The target is the antibiotic biosynthesis monooxygenase from Nocardiaceae.

Target sequence: MIAVIAELTIQEGKGADFESVFADLAAQIALHEPGNKQYQLVRSKAEPTSYRIFELYDDAAALELHGKSEHFRAAGQRLAPLLAAAPKIDYFEAV

Starting binder sequence: GERSIIEELNRRSRIQDRLFRLMLRELRKAAPEMSEARARAIVRAFAFLTQPHSDMGDEEALREVAGQSGVPLEMLREVFRDAARQ

Backbone model:
Amino acid sequence: MIAVIAELTIQEGKGADFESVFADLAAQIALHEPGNKQYQLVRSKAEPTSYRIFELYDDAAALELHGKSEHFRAAGQRLAPLLAAAPKIDYFEAV
Amino acid sequence: GERSIIEELNRRSRIQDRLFRLMLRELRKAAPEMSEARARAIVRAFAFLTQPHSDMGDEEALREVAGQSGVPLEMLREVFRDAARQ
Repeated sequence: MIAVIAELTIQEGKGADFESVFADLAAQIALHEPGNKQYQLVRSKAEPTSYRIFELYDDAAALELHGKSEHFRAAGQRLAPLLAAAPKIDYFEAV
Repeated sequence: GERSIIEELNRRSRIQDRLFRLMLRELRKAAPEMSEARARAIVRAFAFLTQPHSDMGDEEALREVAGQSGVPLEMLREVFRDAARQ
């Protein structure tokens, strides 16, 4: 099982737009990605522009399907202009 | 196996971090009148679109960022080529 932690910083005032795009993406993942076991957005209370996405995938094939999906590509196009910092993406073995 | 794939994805993430730093430097050289804030926004949009598990290729991401930012696509292509050479 593969875990992904994405650290995203969103432009001030853009949090609601970002959260709306995320909700649409999460709904599409729930519908089309049976190999995804978690796709959770969290927001820092101390720094409300700071977010993390916690993701879990059954295996490398499930992660590849996610990365190739039209819904991920479409969400990416909508999310990219909302960022205030380069994203930090880390990958883990889930134990 | 799965650990090998995770190590490769993290390696690509680190290599891309260097590429993004170099792209920012090259963009600021190519467009010195552009604010640092706008230059950073352009590069981080590209970084998000090209994250290691993304299937979006570099050329497609450059076209998307050019369209979103209004920066000429040929400028972004040159910035990317110059950064990637280093």

All structures and binding outcomes described here are computed; none is measured.

The first trial applies Glu2Asp+Ile6Lys+Met56Gly to the binder. In its first helix, Glu2 touches target Met1 and Ile2, while Ile6 lies against target Ile2, Tyr91, Phe92 and Glu93. Loop residue Met56 meets target Arg73. The variant is predicted to bind far more weakly, so the start remains the current lead. No reliable pose emerges. A charge in Ile6's largely nonpolar surroundings is a plausible cause, though the replacements cannot be separated.

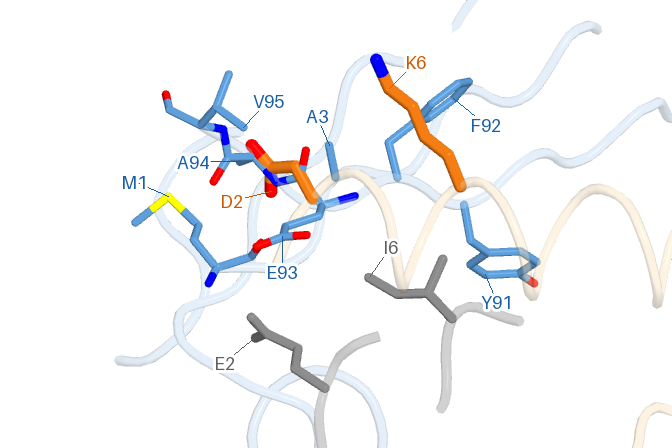
Glu2Asp+Ile6Lys is overlaid on the earlier pose near target Met1, Tyr91 and Glu93, with old side chains gray, new ones orange and target residues blue. These views use one predicted model apiece and draw its polar contacts as dashes; the text goes by what most predictions agree on, which may be fewer bonds.

Leu9Gln alters a first-helix residue that rests on target Tyr91. It underperforms in silico and is dropped. The glutamine cannot be placed with confidence, but the result suggests that this aromatic ring prefers a nonpolar neighbor to an amide.

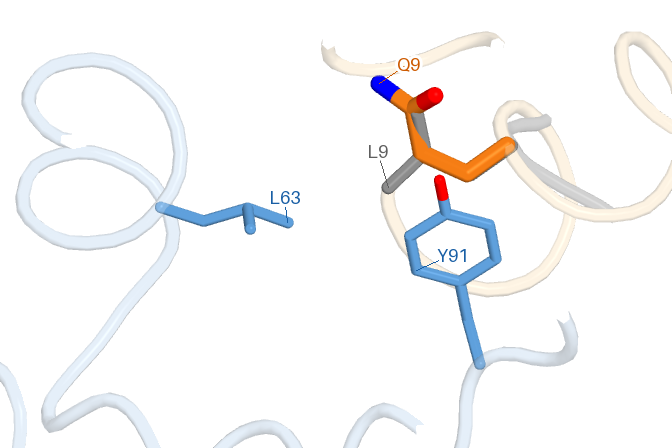
Leu9Gln is shown beside target Leu63 and Tyr91.

Next comes Glu2Arg+Ser13Glu+Glu64Tyr. Binder Glu2 and Ser13 hydrogen-bond to the backbone of target Met1 and Ile89, respectively, and third-helix Glu64 touches target Gln77. This variant is expected to be a weaker binder and is set aside. Its pose is uncertain. Glutamate lacks serine's hydroxyl donor, which may matter, but any of these replacements could be responsible.

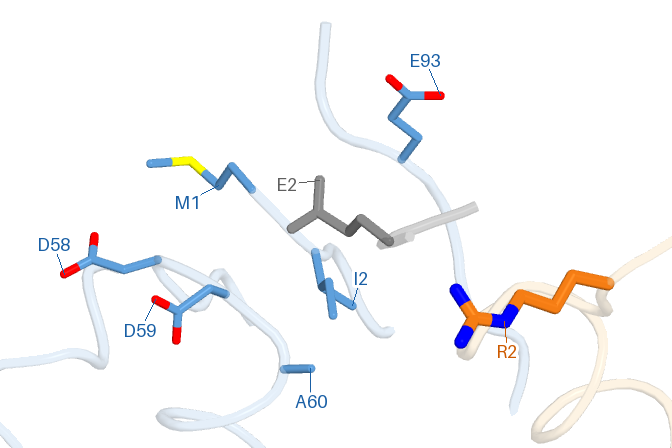
Glu2Arg is overlaid on the earlier pose near target Met1, Asp59 and Glu93.

In Ile5Ala+Asp55Glu+Gln68His, the outgoing Ile5 touches target Ala60. Binder Asp55 shares a backbone hydrogen bond with target Gly67 and leans on Lys68, while binder Gln68 bonds to the backbone of target Gln77 and meets Pro81. The combination is computed to be unfavorable and is not kept. Without a dependable pose, the cause stays open.

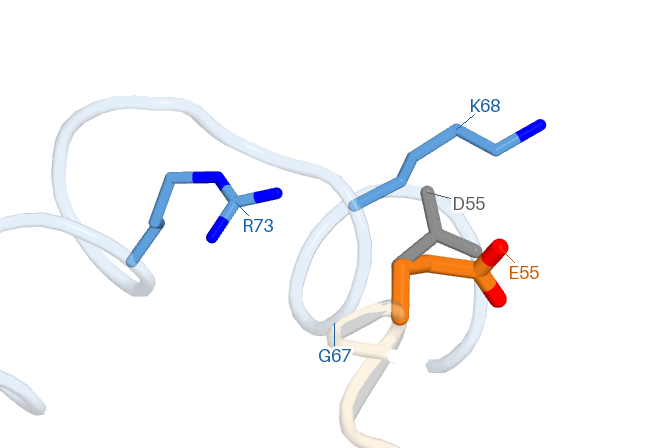
Asp55Glu appears with target Gly67, Lys68 and Arg73.

Phe48Asp+Glu60Lys changes the binder's second and third helices. Phe48 nestles among target Leu8, Gly76, Leu79, Ala80, Leu83 and Pro87, and binder Glu60 forms a salt bridge with target Arg73. The pair underperforms by a wide margin in silico, leaving the current lead in place. No convincing complex is modelled. Both replacements could hurt: burying aspartate in a hydrophobic pocket strips it of water, and lysine would repel the arginine.

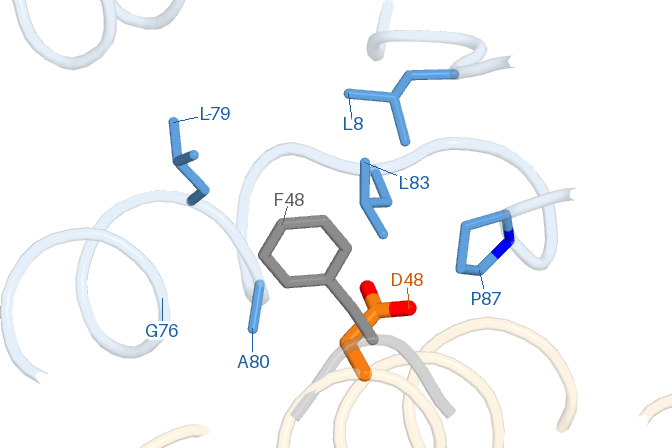
Phe48Asp is overlaid on the earlier pose among target Leu8, Leu79, Leu83 and Pro87.

Glu64Ile returns to the binder position touching target Gln77. The variant is predicted to bind more tightly and becomes the current lead. Isoleucine keeps the same partner, so the contacts alone do not explain the gain. It may cover the glutamine's methylene groups without the cost of partly burying a charge.

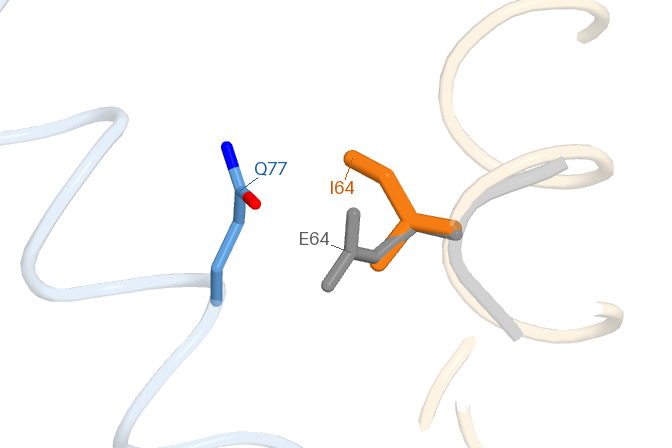
Glu64Ile is shown against target Gln77.

Glu2Asp+Ile5Ala+Ile15Glu lies wholly in the binder's first helix. Glu2 touches target Met1 and Ile2, binder Ile5 touches target Ala60, and binder Ile15 has no lasting target partner. The variant outperforms the current lead in silico, and all three replacements carry forward. Asp2 hydrogen-bonds to the backbone of target Met1 and Ala60 and touches Ile2 and Asp59. Binder Ala5 only grazes the target, Glu15 stays clear, and Ser13 and Ala47 lose contacts. The shorter acid's added bond may help, but no replacement is isolated. Glu2Asp and Ile5Ala both appeared in rejected variants, showing how companions can mask an acceptable change.

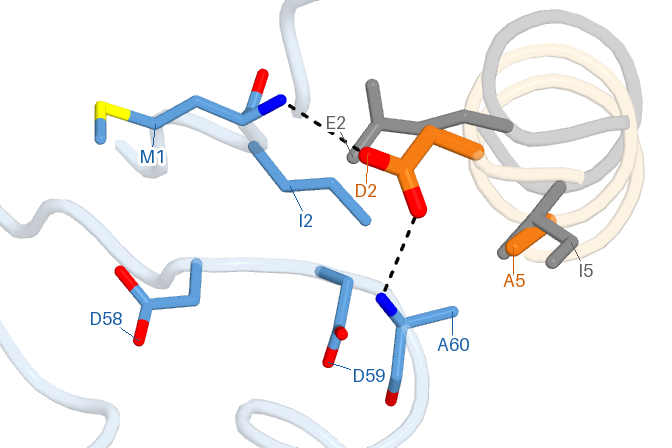
Glu2Asp+Ile5Ala appears with target Met1, Ile2, Asp59 and Ala60.

His53Leu replaces a binder loop residue that lies against target Leu63, Phe72 and Tyr91 and hydrogen-bonds to that tyrosine. Weaker binding is predicted, so histidine stays. Leucine still reaches Leu63 and Tyr91 but gives up Phe72 and the hydrogen bond, while binder Phe48, Gln51 and Pro52 also lose contacts. Histidine's flat, polar ring probably helps seat this whole segment.

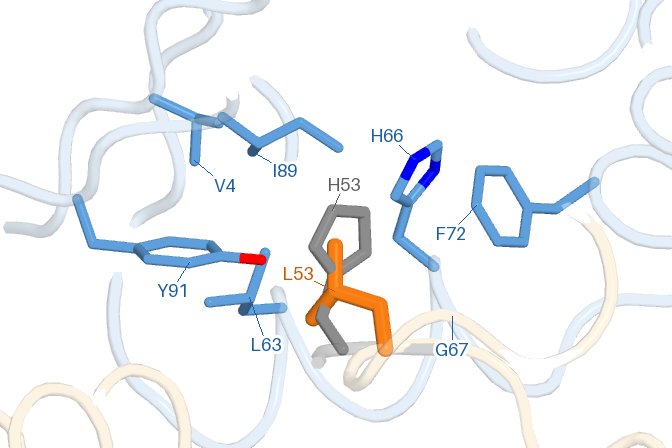
His53Leu is shown among target Leu63, Phe72 and Tyr91.

Phe48His+Pro52Met+His53Ile changes that same histidine, the pocket-filling phenylalanine, and binder Pro52, which rests on target Tyr91. The set is computed to be strongly unfavorable and is discarded. Its contacts cannot be assigned reliably. A smaller, more polar ring in the pocket, a looser loop and the loss of His53's hydrogen bond could all contribute.

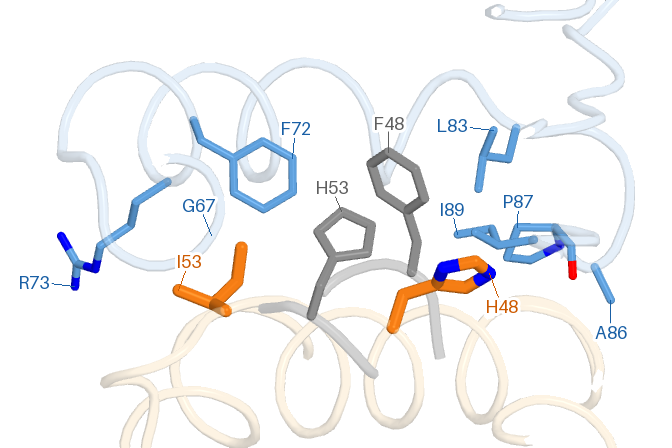
Phe48His+His53Ile is overlaid on the earlier pose near target Phe72, Leu83 and Pro87.

Pro52Met+Asp55Lys stays within the binder loop, where the proline meets target Tyr91 and the aspartate meets target Gly67 and Lys68. A much weaker binder is expected, and the current lead stands. The pose is unresolved. Removing proline may relax a useful backbone shape, and the new lysine may be repelled by target Lys68.

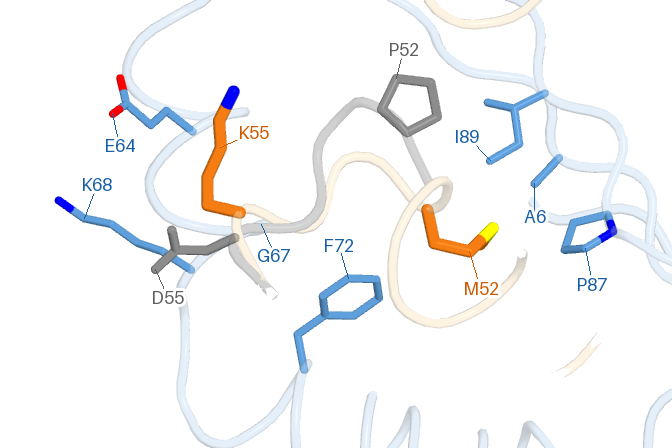
Pro52Met+Asp55Lys appears near target Gly67, Lys68 and Phe72.

Arg44Ile sits in the binder's second helix. The arginine lies along the target loop from Leu83 to Ala86, hydrogen-bonding to the backbone of Leu83 and Ala84. This variant is predicted to bind far more tightly and takes over as the current lead. Isoleucine covers the same stretch without those bonds. Binder Ser13 regains its bond to target Ile89 and binder Phe20 reaches target Ala86, although binder Asp2 loses its bond to target Met1. Removing a long, charged side chain from this nonpolar loop seems worth more than the lost hydrogen bonds.

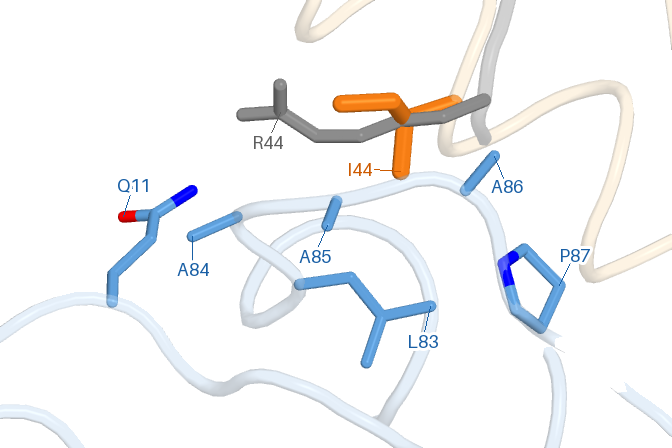
Arg44Ile is shown along target Leu83, Ala84, Ala85 and Ala86.

Asp2Lys+Ala45Leu+Met56Trp enlarges three binder residues. The aspartate touches target Ile2, Asp59 and Ala60, the alanine target Ala80, and the methionine target Arg73. In silico the variant greatly underperforms, and it is dropped. Leu45 adds target Gln77, and Trp56 adds target Gly67 and Lys68. However, binder Lys2 disengages, and binder Phe48 loses target Leu8 and Ala80. The extra bulk may disturb the fit in the pocket, so new contacts need not mean a better interface.

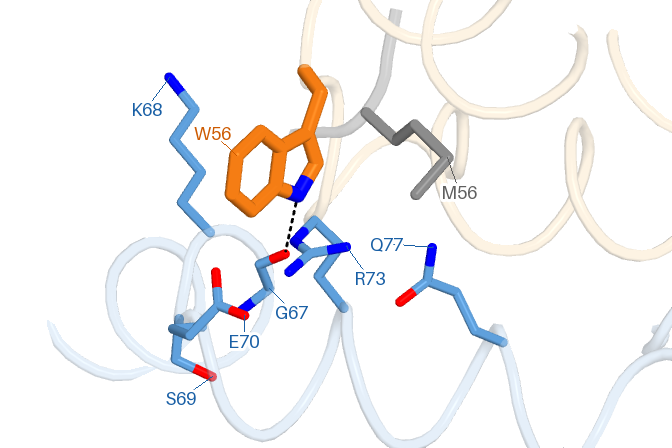
Met56Trp appears with target Gly67, Lys68 and Arg73.

Ala5Val enlarges a binder residue that just brushes target Ala60. Predicted binding is essentially unchanged, so alanine stays. Valine makes fuller contact with Ala60, while binder Met56 loses target Arg73. These changes may offset each other or simply matter little.

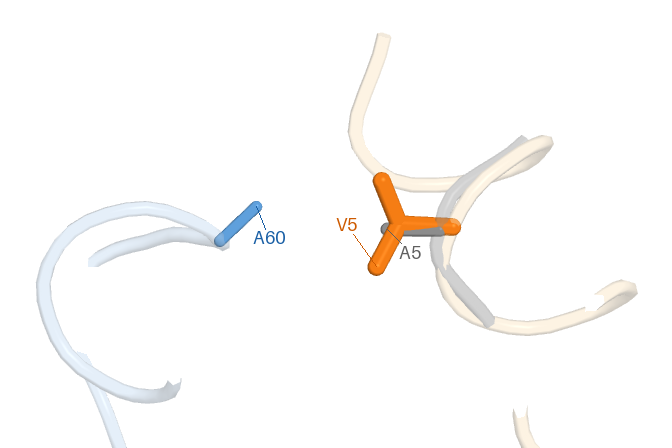
Ala5Val is shown beside target Ala60.

Asp55Gly+Arg63Glu alters the binder aspartate next to target Gly67 and Lys68, together with a third-helix arginine that has no persistent target contact. The variant performs about level with the current lead in silico and is not adopted. Gly55 keeps the backbone hydrogen bond to target Gly67 but leaves Lys68, and binder Gln68 loses target Pro81. A bond between backbones needs no side chain, which probably explains why glycine is tolerated.

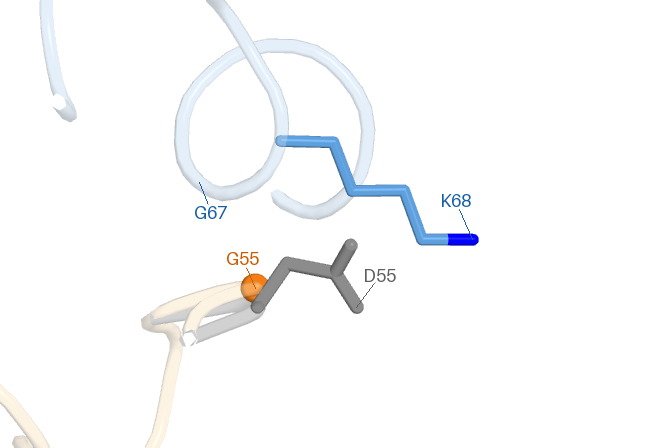
Asp55Gly appears with target Gly67 and Lys68.

Ile44Gly+Ala47Ile redistributes bulk along the binder's second helix. Ile44 covers target Leu83 through Ala86, while binder Ala47 only grazes target Pro87. The pair is computed to be favorable and gives the new current lead. Gly44 makes little contact, Ile47 rests on target Ala86, and binder Ala41 gains a backbone hydrogen bond with target Ala84. Glycine may let the helix approach the loop while isoleucine supplies packing a turn away, though neither replacement is tested alone.

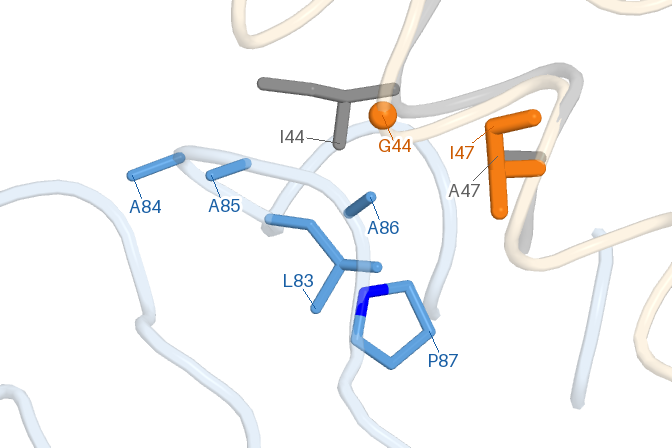
Ile44Gly+Ala47Ile is shown along target Leu83 through Pro87.

Ala5Ser adds a hydroxyl to the binder residue skimming target Ala60. No appreciable change in binding is predicted, and the current lead is retained. Serine's contact is just as faint, suggesting that this position contributes little.

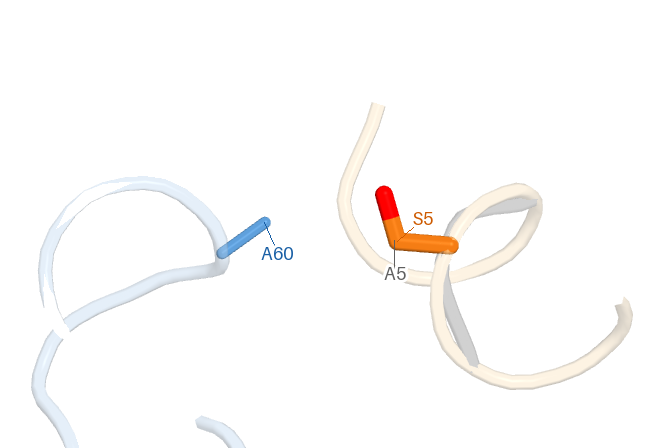
Ala5Ser is shown beside target Ala60.

The best design overall carries Glu2Asp+Ile5Ala+Ile15Glu+Arg44Gly+Ala47Ile+Glu64Ile. It is predicted to bind far more tightly than the start, with a confidently modelled interface.

Final binder sequence: GDRSAIEELNRRSREQDRLFRLMLRELRKAAPEMSEARARAIVGAFIFLTQPHSDMGDEEALRIVAGQSGVPLEMLREVFRDAARQ

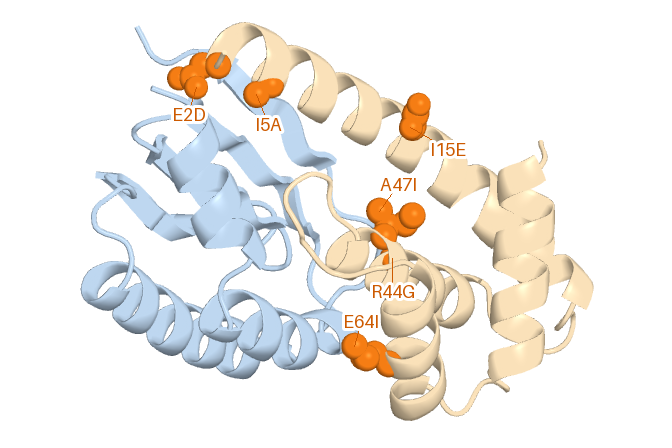
The whole final complex shows the target in pale blue and the binder in pale orange, with side chains that differ from the start as orange spheres.

The predictions favor a binder that fills the pocket around target Leu8, Leu79 and Leu83 with Phe48, and covers target Tyr91 with nonpolar Ile6, Leu9 and Pro52 and the hydrogen-bonding ring of His53. Of these, only Leu9 and His53 are tested alone. Polar binder residues complete the modelled interface: Asn10, Ser13 and Gln68 bond to the target backbone, and Glu60 pairs with target Arg73.

Along target Leu83 to Ala86, the predictions prefer an uncharged, close-fitting surface, best supplied here by binder Gly44 with Ile47. They also favor isoleucine over glutamate at binder position 64 and, less certainly, a short acid at position 2. Position 5 accepts alanine, valine or serine, and position 55 tolerates glycine. They disfavor arginine at binder position 44, glutamine at 9 and leucine at 53. Combined replacements also caution against charge at 6 or 48, positive residues at 2, 55 or 60, losing the proline at 52, and extra bulk at 45 and 56.